# Substitutions in a minibinder against TsaE

A leucine on the tail of the tRNA threonylcarbamoyladenosine biosynthesis protein TsaE stands out among mostly polar neighbours. That tail and a largely helical surface of acidic and hydrophobic residues form the site for an 87-residue, three-helix minibinder. Every complex here is a computed model, and every outcome is a prediction rather than a measurement.

Target sequence: MEITYTIDQVDKVAKEILSNATSKTLFLYGNMGVGKTTLIKSLSKCIGSSDEVSSPTFSIVNEYETGTRTIFHFDLYRINDLEEAHNFGIEDYLYSNEWIIVEWPELIEPIAPKRFDRIDIELNEDNSRTLRLNFKPNLTEKRAKLNT

Starting binder: NDDDNTPEGKALKKQYRRYIRAFLKKFLLLMKEAGFSPDEIEDYRAYYEDVLRNGNAAELREGLRQLAELIYQVREIIRKQKKAANQ

Each step makes substitutions in the best binder so far, called the parent sequence, and is judged against it.

## Step 1: R75E

Arg75, in binder helix 3, forms salt bridges with target Glu91 and Asp92. What happens when it becomes glutamate?

Result: The variant greatly underperforms in silico, and no reliable complex emerges. The likely cause is that attraction to the acidic pair turns into repulsion.

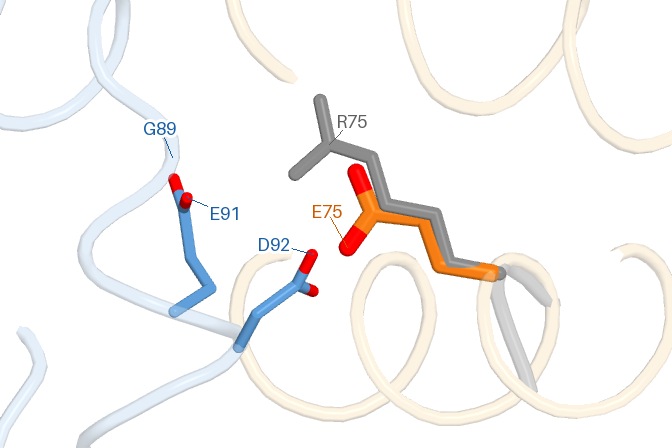
R75E near target Gly89, Glu91 and Asp92, overlaid on the parent pose, with the old side chain gray, the new one orange and target residues blue. In every panel, a dashed line is a polar contact in that particular model; only those that persist from model to model count as bonds in the text.

## Step 2: A22V, E62V, L70M, I77L

Ala22 in helix 1 rests against target Glu83. In helix 3, Glu62 pairs with target Lys114, Leu70 meets target Ala144 and Leu146, and Ile77 grazes the tail. How do these hydrophobic replacements fare?

Result: Together they underperform, leaving the binder's placement uncertain. Losing the Glu62 salt bridge may contribute, but no substitution is isolated.

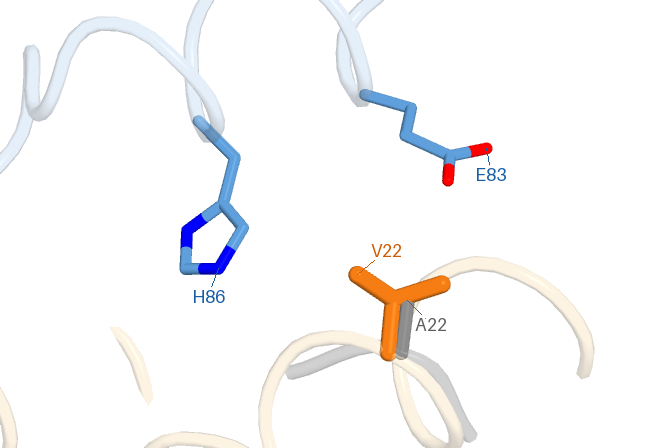
A22V beside target Glu83 and His86.

## Step 3: Y16Q

Tyr16 in helix 1 lies against target Pro110. What does glutamine do there?

Result: It underperforms by a wide margin, with no dependable pose. Aromatic rings stack well on proline, and a flexible amide probably cannot supply that flat surface.

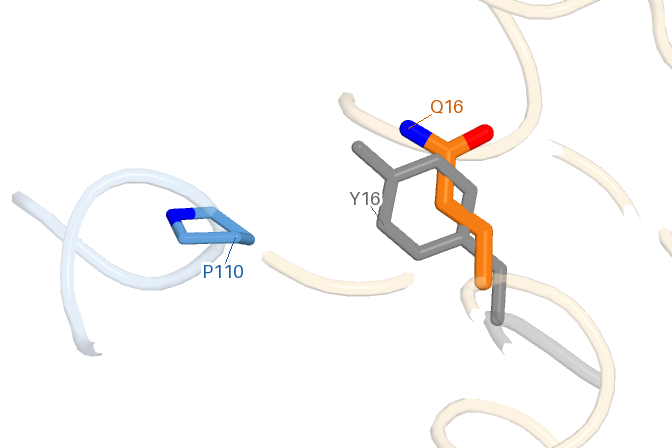
Y16Q beside target Pro110.

## Step 4: A22I

Ala22 offers target Glu83 only a methyl group. How does the larger isoleucine compare?

Result: A22I outperforms in silico and enters the parent sequence. Ile22 still meets Glu83, plausibly covering more of its nonpolar stem. Elsewhere, binder Ile71 gains contact with target Glu91, while binder Phe27, Phe36 and Tyr44 lose their packing against target Leu146.

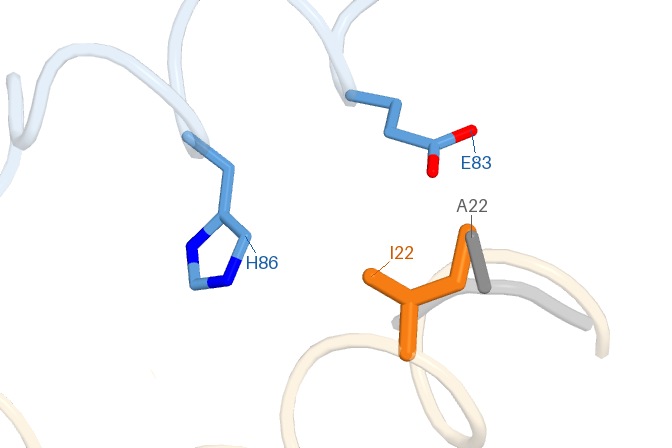
A22I beside target Glu83 and His86.

## Step 5: V74A

Val74 in helix 3 has no consistent contact with the target. Does trimming it to alanine matter?

Result: The variant roughly matches the parent sequence and is not kept. Ala74 grazes target Leu146, and binder Phe27, Phe36 and Tyr44 return to that leucine without evident benefit.

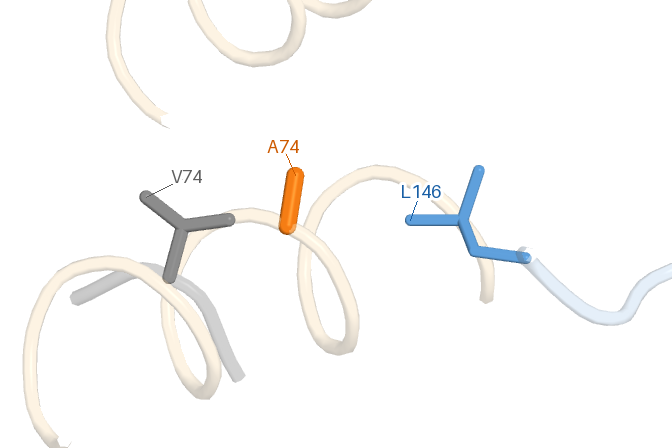
V74A near target Leu146.

## Step 6: N1L, D2P, R18K, F27L

Arg18 in helix 1 forms salt bridges with target Asp81 and Glu83. Asn1 and Asp2 in the opening loop and Phe27 in helix 1 lack lasting target contacts. What follows from replacing all four?

Result: This combination underperforms. Lys18 only brushes Glu83, binder Tyr19 loses Asp81, and binder Ile71 loses target Glu91. The other new residues stay out of the interface. Lysine may span the acids less well than arginine, though it is not tested alone.

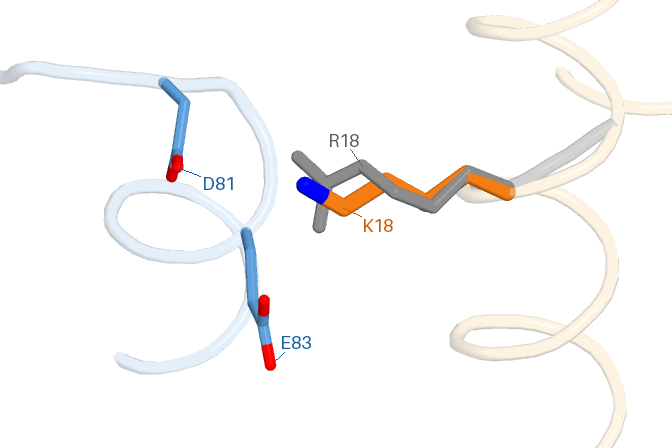
R18K near target Asp81 and Glu83.

## Step 7: R61E

Arg61 in helix 3 lightly touches target Glu109, Pro110 and Leu139. What does reversing its charge do?

Result: The reversal underperforms in silico. Glu61 settles against Pro110 and the binder's aromatic contacts with target Leu146 return, but binder Ile71 leaves target Glu91. Repulsion from Glu109 may outweigh the added packing.

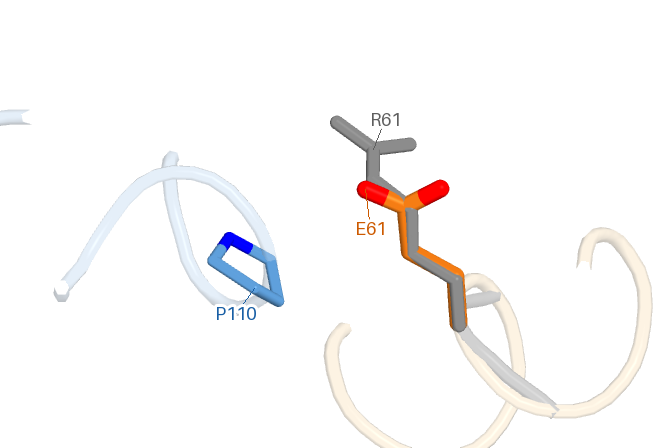
R61E beside target Pro110, with the old binder overlaid on the new pose.

## Step 8: N1Y, I22L, R61L, L64N

Asn1 has no regular partner, Ile22 meets target Glu83, Arg61 skims the area around target Pro110, and Leu64 in helix 3 presses on target Ile111. How does this set perform?

Result: It underperforms severely and yields no trustworthy complex. Placing polar asparagine against Ile111 is one plausible cause, but the effects cannot be separated.

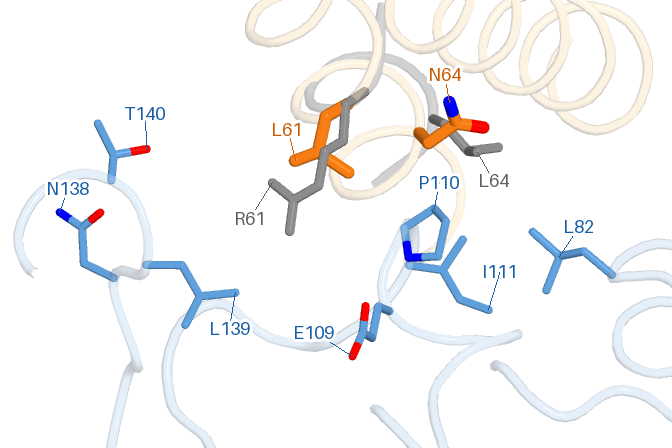
R61L and L64N near target Leu82, Glu109, Pro110, Ile111 and Leu139.

## Step 9: E40K

Glu40 in helix 2 makes no sustained target contact. What happens with lysine in its place?

Result: Lysine outperforms glutamate in silico and is carried forward. Lys40 just reaches target Asn147, binder Phe36 and Tyr44 regain target Leu146, and binder Gln66 meets target Ala144. With so little direct contact, the benefit may come from better seating of the target's tail.

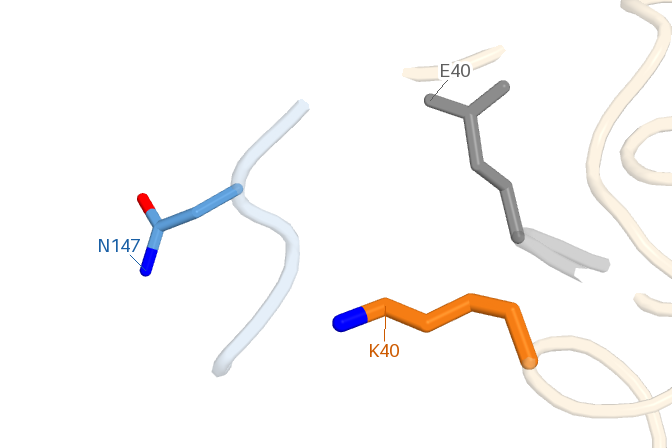
E40K near target Asn147.

## Step 10: Y19F, F23E, I77T, R79E

In helix 1, Tyr19 hydrogen-bonds to target Asp81, and Phe23 nestles among target Leu82, His86, Glu91 and Ile111. In helix 3, Ile77 grazes the tail and Arg79 pairs with target Asp92. What comes of changing them together?

Result: The design underperforms heavily, and its position cannot be modelled reliably. Tyr19 loses its hydroxyl and the new glutamates would face acidic or hydrophobic surfaces, so several causes are possible.

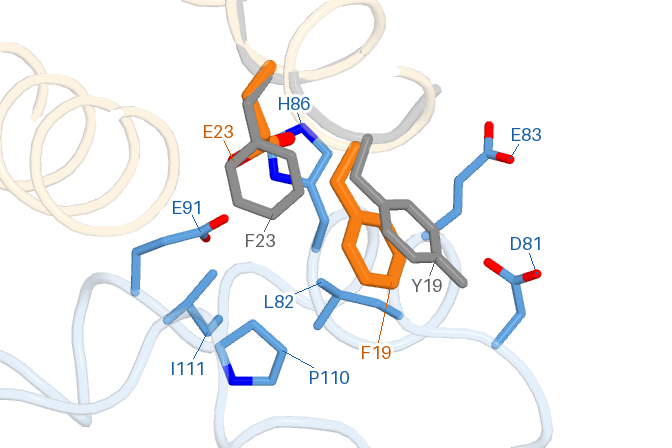
F23E and Y19F, overlaid on the parent pose, near target Asp81, Leu82, His86, Glu91 and Ile111.

## Step 11: R65M

Arg65 in helix 3 lies against target Ile111 and the like-charged Lys114, and hydrogen-bonds to the backbone of target Lys142. How does neutral methionine fare?

Result: Despite removing the like-charge pairing, it greatly underperforms. Met65 retains only Lys114. Binder Arg61 gains a hydrogen bond to the backbone of target Glu109, but binder Arg18 and Tyr19 lose their bonds to target Asp81. Arginine's packing and backbone bond seem worth more than any repulsion costs.

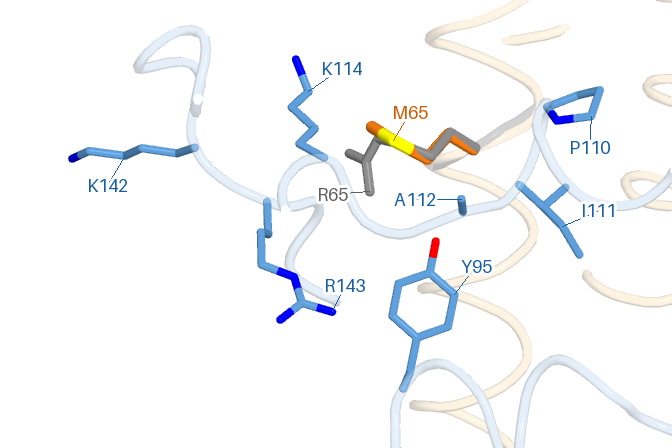
R65M near target Ile111, Lys114 and Lys142.

## Step 12: K26I, L64A, R75L, R79K

Lys26 in helix 1 leans on target His86, and Leu64 on target Ile111. Arg75 pairs with target Glu91 and Asp92, the latter shared with binder Arg79. What do these replacements bring?

Result: They leave the design underperforming by a large margin, without a credible pose. Removing the Arg75 charge probably contributes, in line with step 1, and shrinking Leu64 may too.

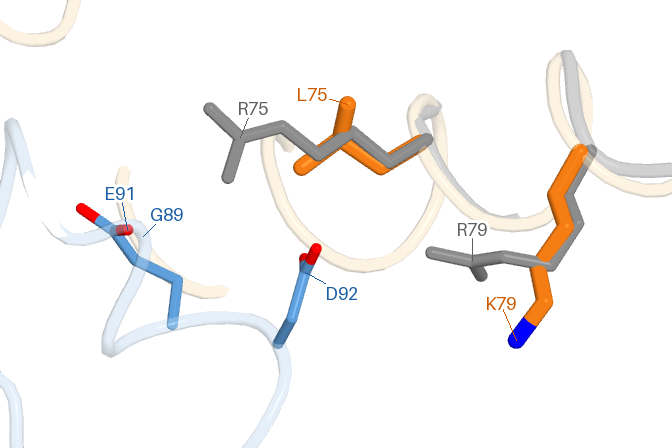
R75L and R79K, overlaid on the parent pose, near target Gly89, Glu91 and Asp92.

## Step 13: R18K, R65V, E69V, I71Y

Arg18 bridges target Asp81 and Glu83. In helix 3, Arg65 contacts target Ile111, Lys114 and Lys142, Glu69 meets target Tyr95 and Ala144, and Ile71 meets target Glu91. How does the variant compare?

Result: In silico it underperforms sharply, and its docking is unresolved. The loss of Arg65, costly in step 11, is a reasonable suspect, although the others may share the blame.

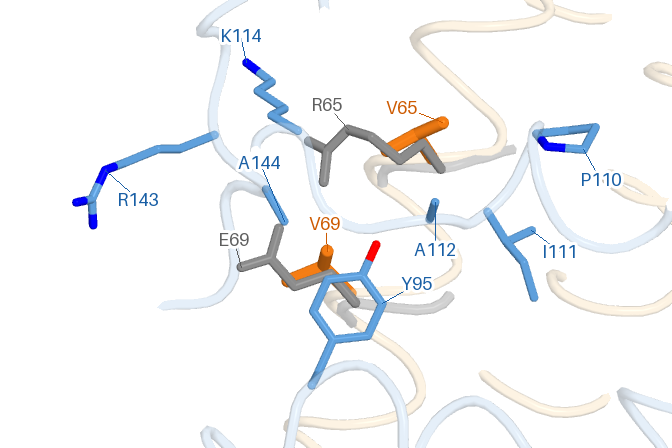
R65V and E69V, overlaid on the parent pose, near target Tyr95, Ile111, Lys114 and Ala144.

## Step 14: K26T, L30A, S37T, D50N

Lys26 rests against target His86, while Leu30 in helix 1, Ser37 in a loop and Asp50 in helix 2 have no stable target partners. What is the effect of substituting all four?

Result: The variant outperforms in silico and becomes the parent sequence. Thr26 stays against His86 and adds a hydrogen bond to it, while the others remain outside the interface. Pairing a hydroxyl with the histidine ring could explain the gain, but credit belongs to the group.

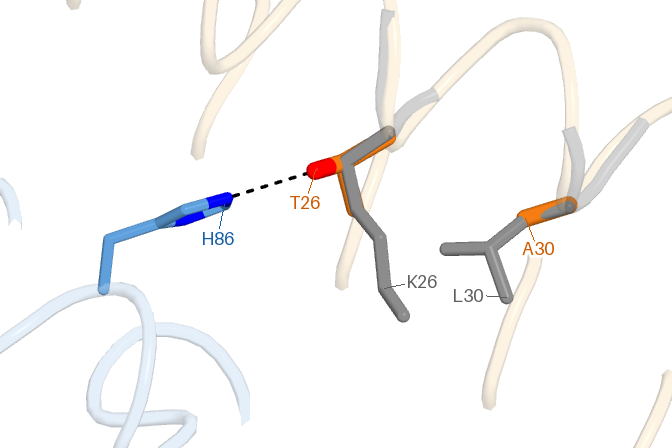
K26T and L30A with target His86.

## Step 15: Y19H, Y44W, R65H, Y72Q

Tyr19 hydrogen-bonds to target Asp81, and both Tyr44 in helix 2 and Arg65 bond to the backbone of the target's tail. Tyr72 in helix 3 covers target Asp92, Tyr95 and Ser96. What happens when all are exchanged?

Result: The exchange underperforms markedly, giving no convincing complex. Changes in shape and reach may disrupt several parts of the interface at once.

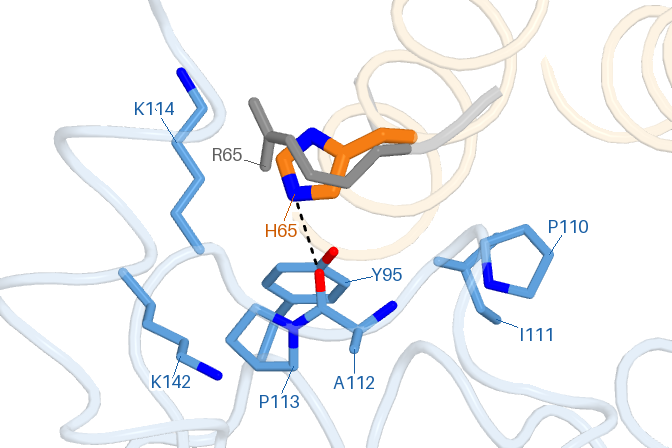
R65H near target Ile111, Lys114 and Lys142.

## Step 16: Y72I

Tyr72 spreads across target Asp92, Tyr95 and Ser96. How does isoleucine do on its own?

Result: It underperforms tyrosine by a wide margin. Ile72 meets target Glu91, Asp92 and Tyr95 but misses Ser96. Binder Phe23 loses Glu91, and the hydrogen bonds from binder Tyr19 to target Asp81 and binder Tyr44 to target Lys145 disappear. The broad ring may help position the whole binder.

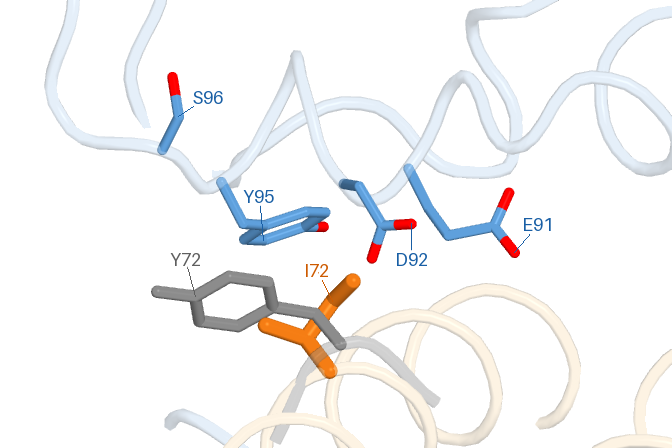
Y72I beside target Glu91, Asp92, Tyr95 and Ser96.

## Step 17: F27H, R61K, L64A, Y72E

Phe27 touches target Leu146, Arg61 target Pro110, Leu64 target Ile111, and Tyr72 the surface around target Asp92. Where do these substitutions lead?

Result: The design greatly underperforms in silico, with no well-defined pose. Reduced hydrophobic packing and an acid beside Asp92 are plausible contributors, though neither is isolated.

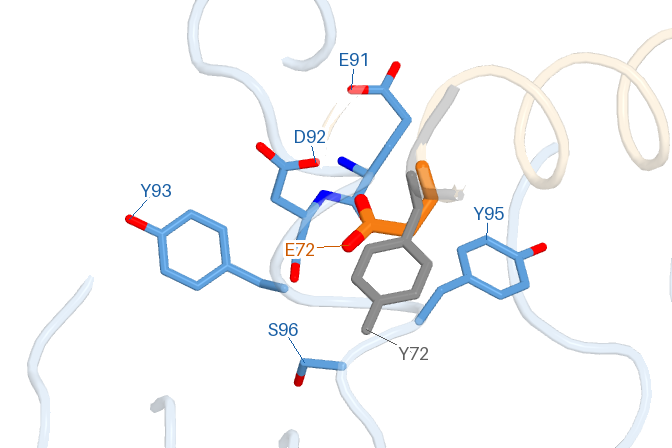
Y72E, overlaid on the parent pose, near target Glu91, Asp92, Tyr95 and Ser96.

## The resulting design

The best design comes from step 14 and carries A22I, K26T, L30A, S37T, E40K and D50N. It far outperforms the starting binder in silico, and its interface is predicted with confidence.

Final binder: NDDDNTPEGKALKKQYRRYIRIFLKTFLLAMKEAGFTPDKIEDYRAYYENVLRNGNAAELREGLRQLAELIYQVREIIRKQKKAANQ

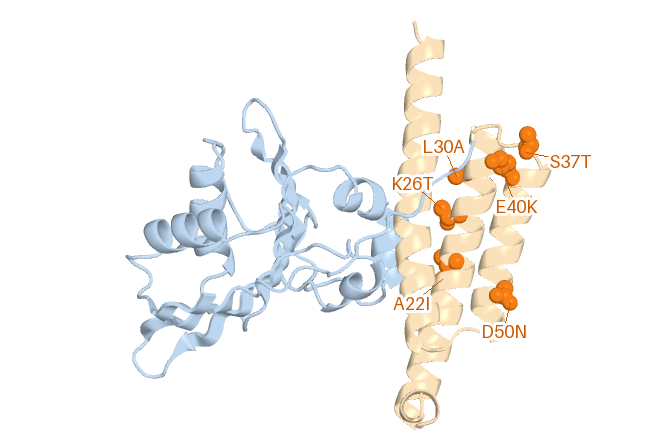
The whole final complex, with the target pale blue, the binder pale orange and side chains that differ from the start as orange spheres.

## What TsaE wants from a binder

The predictions favor arginines opposite the target's acids. The clearest case is binder Arg75 against target Glu91 and Asp92. Binder Arg18 and Arg79 make similar salt bridges, but are changed only in groups. Arginine is also favored at binder position 65, where it reaches the backbone of target Lys142 despite a nearby positive charge.

For packing, the models favor binder Tyr16 on target Pro110, binder Tyr72 across target Asp92, Tyr95 and Ser96, and isoleucine over alanine at position 22, against target Glu83. Support is less direct for hydrophobic binder Phe23 and Leu64 around target Ile111, and for binder Thr26 as a hydrogen-bond partner for target His86.

At the tail, lysine is favored over glutamate at binder position 40. In the final model, binder Lys40, Tyr44, Glu69 and Gln73 hydrogen-bond to the tail's backbone while nonpolar side chains surround target Leu146, although more contact with that leucine does not by itself ensure a gain.

The predictions argue against acids at binder positions 61 and 75, against trading the rings of Tyr16 and Tyr72 for smaller side chains, and against removing Arg65 merely because it sits beside a like charge.